# Mutating a nanobody against a DUF4440 protein

The target is a DUF4440 domain-containing protein from Panagrolaimus.

Target sequence: MTFSKEEAEKVKKHFHDETMKYFMAKDVKGLTSLYHPDAVLIHQGKWCAYGTDEISKKNEEIVNMTWDFDIKEVSTEATGDGKFVVHKSEFTGKQDPSKKGWFAQIYMKGEDGKYLIVHDIFSM

Starting nanobody, numbered sequentially along the chain: EVQLLESGGGLVQAGDSLRLSCAASGRGFSMLNMGWFRQAPGKEREFVAAISSSGGSTYYADSVKGRFTISRDNAKNTVYLQMNSLKPEDTAIYYCAAIFSWSTGRVSRPDEYNYWGQGTQVTVSS

All structures and effects described here are predictions from a structural model, and none has been measured.

## S53->N and N114->Y

The first candidate changes the binder's S53 in CDR2 and N114 in CDR3. The starting nanobody has no reliable placement on the target, so neither residue has contacts to describe.

The pair is computed to be strongly favorable, and both mutations are kept. Y114 lies against the target's K21, while N53 finds no steady partner. An aromatic ring suits the hydrocarbon stem of a lysine, but the gain cannot be assigned to either mutation alone.

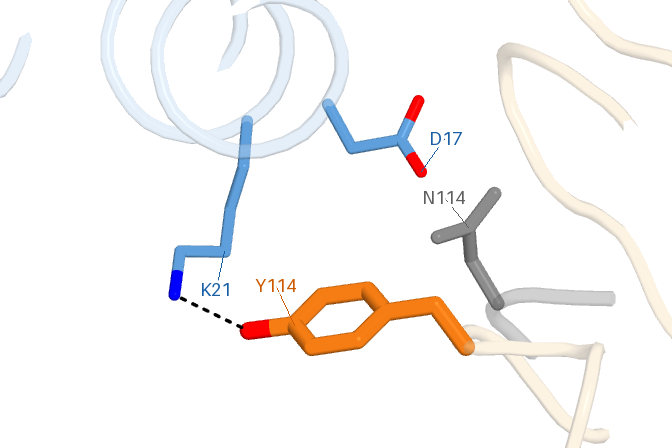
N114->Y near the target's D17 and K21, with the old side chain in gray, the new one in orange and target residues in blue. Dashes in these pictures mark polar contacts in a single prediction; a bond that most other predictions lack is treated as absent in the text.

## P110->A

Alanine replaces the binder's P110, a CDR3 residue with no lasting contact with the target.

This is a much poorer predicted binder, so proline stays. The nanobody can no longer be placed with confidence. No direct contact explains that, though proline's rigidity may matter to this particular version of the loop.

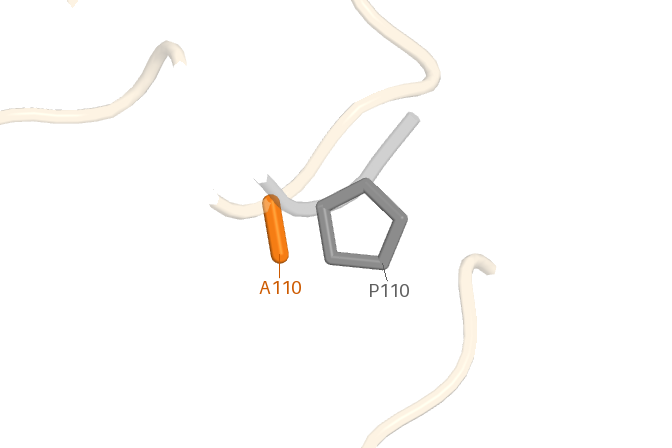
P110->A, with no target residue near enough to draw.

## Y114->G

Glycine removes the binder's Y114 side chain, which rests on the target's K21.

The mutation is computed to be strongly unfavorable and is dropped. G114 has no steady partner, and the binder's M31 also loses its contact with the target's I71. Beyond removing the ring, glycine may loosen the base of CDR3 and shift the wider interface.

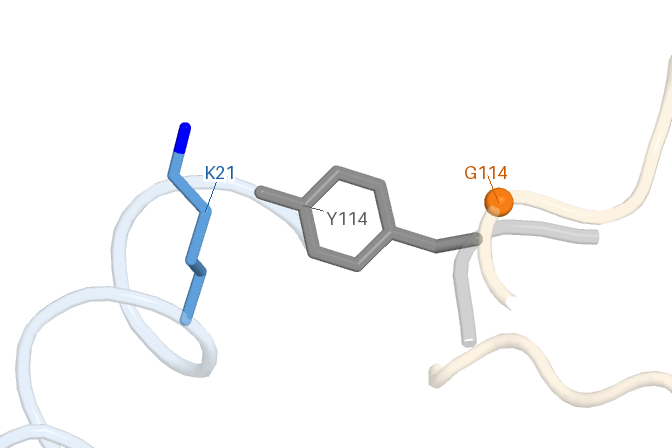
Y114->G beside the target's K21.

## I99->G

The binder's I99, in CDR3, sits against the target's D17. This candidate cuts it down to glycine.

The result is a better predicted binder and becomes the best design so far. G99 makes no steady contact, and the binder's S101 loses a backbone hydrogen bond to D17. In exchange, the binder's F100 gains one to the target's H16, while M31 and L32 in CDR1 reach the target's D68 and M24, respectively. Removing a bulky, greasy group beside an aspartate may let the neighboring residues settle more closely.

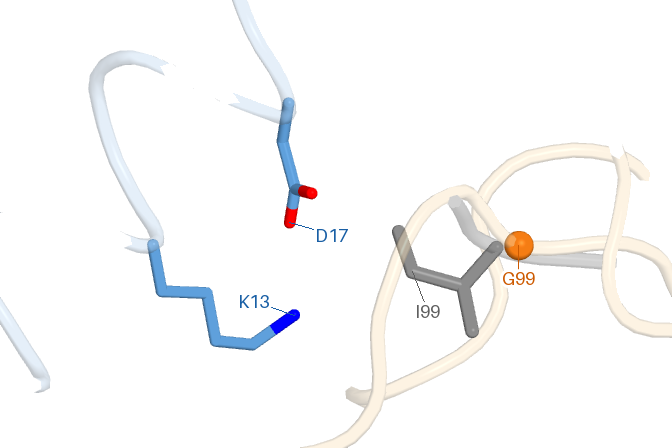
I99->G near the target's K13 and D17.

## R27->K, S101->Q and E112->S

Three binder residues change. R27, in CDR1, hydrogen bonds to the target's backbone at F23 and V63 and lies along F23, M24 and the similarly charged K26. In CDR3, S101 hydrogen bonds to the target's K13 and D17 and touches H16, while E112 forms a salt bridge with K13.

Together the mutations are computed to be highly unfavorable, and none is kept. No dependable binding arrangement remains. Lysine offers fewer hydrogen bonds than arginine, glutamine may be too long for serine's place, and serine lacks glutamate's charge. Any of these could be responsible.

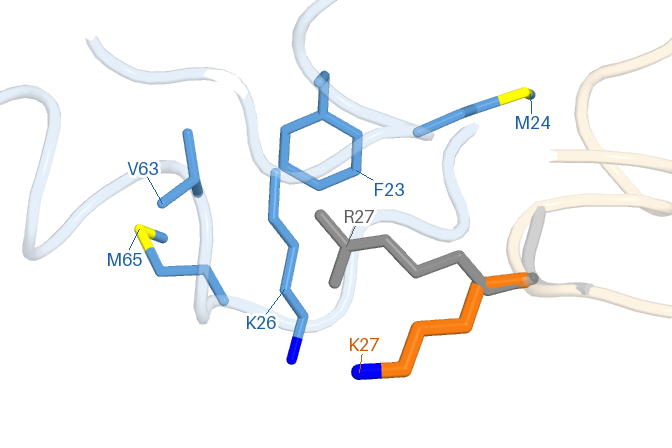
R27->K overlaid on the earlier design's pose, among the target's F23, M24, K26, V63 and M65.

## L32->N, N53->Q and Y114->F

In the best design so far, the binder's L32 touches the target's M24, N53 now hydrogen bonds to the target's K94, and Y114 meets the target's K21.

Changing all three gives a far poorer predicted binder, which is set aside. Its position on the target is uncertain. A polar asparagine may be a poor partner for methionine, though the longer amide at 53 or the missing hydroxyl at 114 could also contribute.

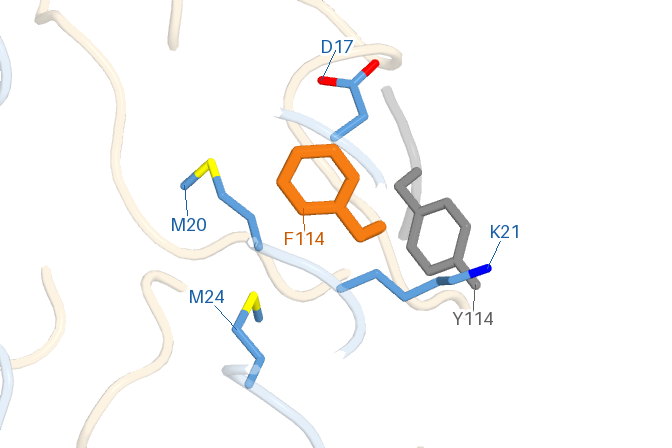
Y114->F with the target's D17, M20, K21 and M24.

## S54->L

The binder's S54, in CDR2, only grazes the target's D70 and K94. Here it becomes leucine.

The swap is computed to be very unfavorable, and serine stays. Leucine does press against D70 and K94, but the binder's M31 loses the target's D68 and F69, and F100 loses its backbone hydrogen bond to the target's H16. Fitting a larger, nonpolar group against this charged patch seems to pull other contacts apart.

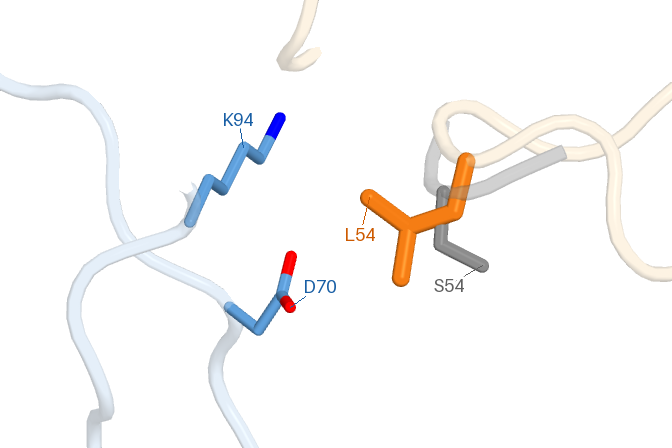
S54->L beside the target's D70 and K94.

## S54->D and S103->T

The same binder serine, at the edge of the target's D70 and K94, now becomes aspartate. The binder's S103, which touches the target's K13 from CDR3, becomes threonine.

This candidate is a poorer predicted binder and is not carried forward. T103 keeps the K13 contact, while D54 brushes only D70 and forms no salt bridge with K94. Repulsion between the aspartates is plausible, but threonine's extra methyl group may share the blame.

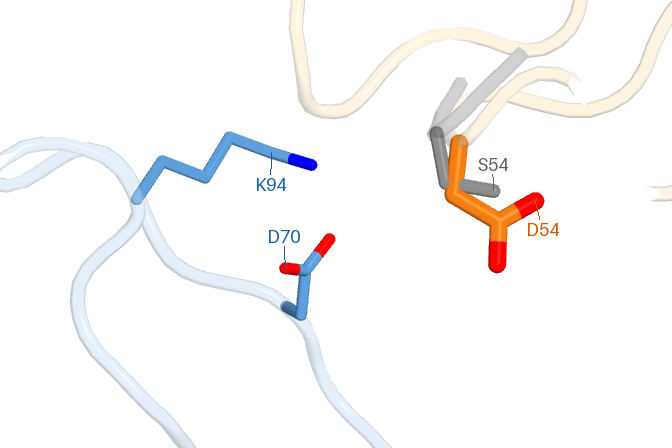
S54->D beside the target's D70 and K94.

## G28->A, S101->R and S103->F

Three small binder residues grow. G28, in CDR1, lightly touches the target's M24. S101 hydrogen bonds to the target's K13 and D17, and S103 rests on that same lysine.

The combination is computed to be strongly unfavorable and is discarded. The nanobody has no well-defined position. Arginine and phenylalanine may crowd the target helix, and arginine would also bring positive charge toward K13, although the three effects cannot be separated.

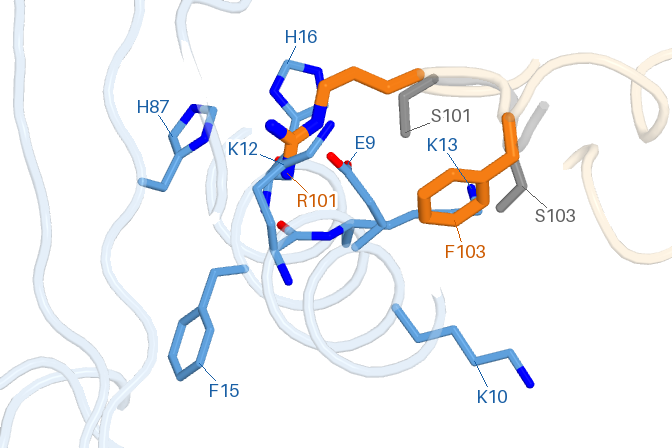
S101->R and S103->F overlaid on the earlier design's pose, near target residues including K10, K12, K13 and H16.

## T104->S, P110->A and Y114->N

All three mutations lie in the binder's CDR3. T104 and P110 have no steady target contacts, while Y114, which returns to its original asparagine, leans on the target's K21.

The set is computed to be roughly neutral, and the best design so far is unchanged. None of the new residues holds a target contact. The ring on K21 thus appears dispensable here, and A110 is tolerated despite its earlier cost. G99 or the accompanying mutations may have altered what the loop needs.

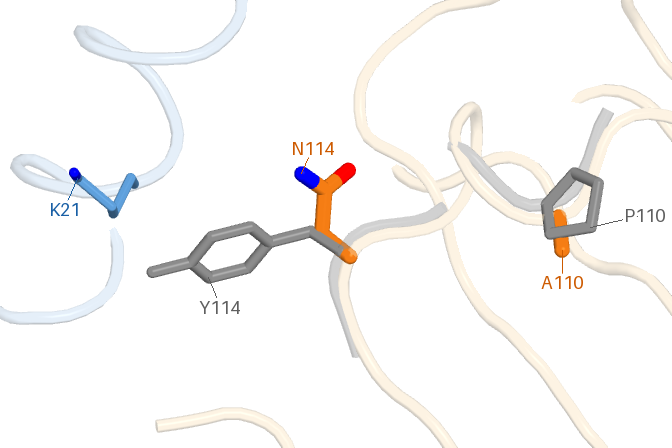
Y114->N and P110->A with the target's K21.

## R27->L, F100->Y and S101->Y

The binder's R27 hydrogen bonds to the target's backbone at F23 and V63. Its F100 nestles against the target's D17, M20, K21 and M24, and its S101 bonds to the target's K13 and D17.

The triple mutant is a much poorer predicted binder and goes no further. Its placement is too uncertain to assign contacts. Leucine cannot reproduce arginine's side-chain hydrogen bonds, and the tyrosines may demand more room than the helix surface offers.

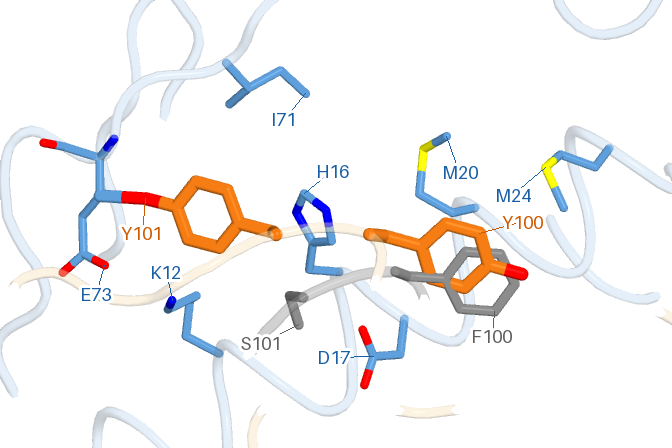
S101->Y and F100->Y near target residues including H16, D17, M20 and M24.

## R106->G, V107->Y and P110->A

This candidate changes three residues in the binder's CDR3, none of which steadily touches the target.

The mutations are computed to be favorable, and all three join the best design so far. The new residues make no steady contacts either, and the binder's F100 even loses the target's M24, so contacts do not explain the gain. A different loop shape could help, as could less positive charge near a lysine-rich site.

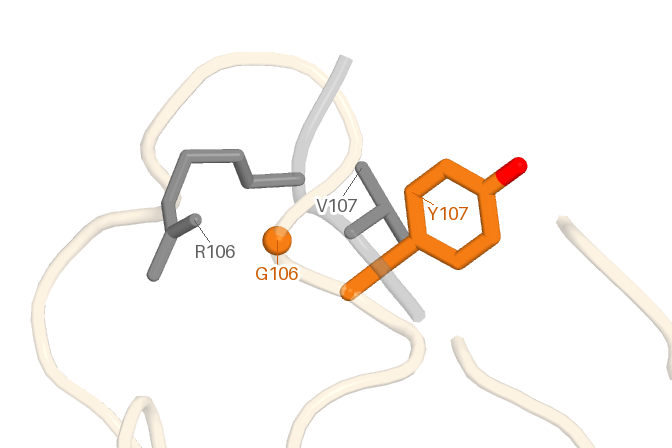
R106->G and V107->Y, with no target residue near enough to draw.

## S54->H, F100->K and Y114->E

The binder's S54 skims the target's D70 and K94. Its F100 covers the target's D17, M20 and K21, and its Y114 also meets K21.

Replacing all three yields a far poorer predicted binder, so the old residues stay. No reliable complex emerges. Although the new charges could in principle pair with D17 and K21, they may not make up for losing F100's nonpolar packing. Histidine could also crowd position 54.

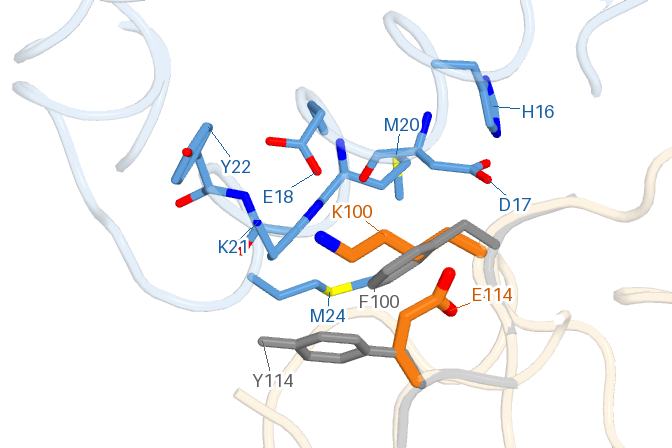
F100->K and Y114->E overlaid on the earlier design's pose, near target residues including D17, M20 and K21.

## Y115->R

At the end of CDR3, the binder's Y115 makes only glancing contact with the target's M24. Arginine takes its place.

This single mutation is computed to be highly unfavorable and is left behind. R115 has no steady partner, the binder's S101 loses a hydrogen bond to the target's K13, and Y114 comes away from the target's K21. The tyrosine may support the loop's shape, or the added positive charge may be unwelcome near these lysines.

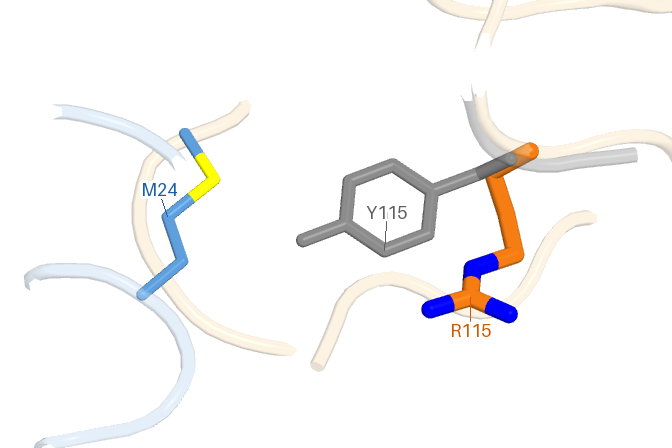
Y115->R beside the target's M24.

## G55->D, Y107->P and A110->P

An aspartate enters the binder's CDR2 and two prolines enter CDR3. None of the replaced residues has a lasting target contact.

The candidate is a poorer predicted binder and is not kept. The new residues also lack steady partners. The binder's N53 gains a backbone hydrogen bond to the target's K94 and F100 regains the target's M24, but E1 in the framework loses its backbone bond to M24. These mixed changes give no clear explanation, though the prolines may constrain the loop awkwardly.

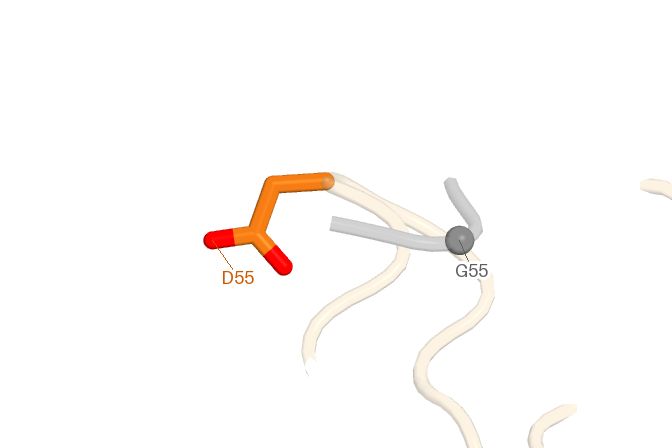
G55->D with the earlier binder overlaid on the new pose and no target residue near enough to draw.

## The final design

The best design overall carries S53->N, I99->G, R106->G, V107->Y, P110->A and N114->Y. It is a far better predicted binder than the starting nanobody, with a confidently modelled interface.

Final sequence: EVQLLESGGGLVQAGDSLRLSCAASGRGFSMLNMGWFRQAPGKEREFVAAISNSGGSTYYADSVKGRFTISRDNAKNTVYLQMNSLKPEDTAIYYCAAGFSWSTGGYSRADEYYYWGQGTQVTVSS

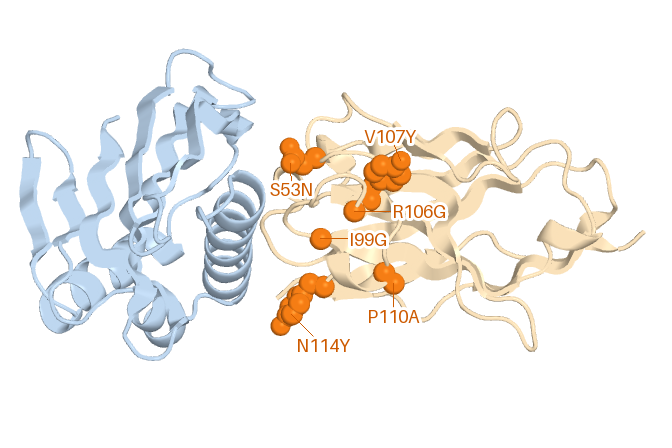
The final complex, with the target in pale blue, the binder in pale orange and side chains that differ from the start as orange spheres.

## What this target wants from a binder

Along the target helix from K13 to K21, the predictions favor a CDR3 that combines small polar residues with an aromatic ring. The binder's S101 hydrogen bonds to K13 and D17, S103 touches K13, and acidic E112 pairs with that lysine. F100 covers D17, M20 and K21 and makes a backbone hydrogen bond to H16. Beside it, glycine is preferred to isoleucine at 99. Tyrosine suits 114 and 115, though asparagine is tolerated at 114 in one combination.

In CDR1, the favored design uses R27 to bond to the target's backbone at F23, V63 and M65, and S30 to bond to its D68. Nonpolar M31 lies against the target's M20, W67, D68 and F69, while L32 and the backbone of framework residue E1 meet its M24. Most of these preferences are inferred from contacts or combined mutations rather than isolated changes.

The predictions disfavor leucine at binder position 54, glycine at 114 and arginine at 115, along with combinations that enlarge S101 or replace R27, L32, F100 or E112. They also favor care at positions 106, 107 and 110, where mutations can shift predicted binding either way without steadily touching the target.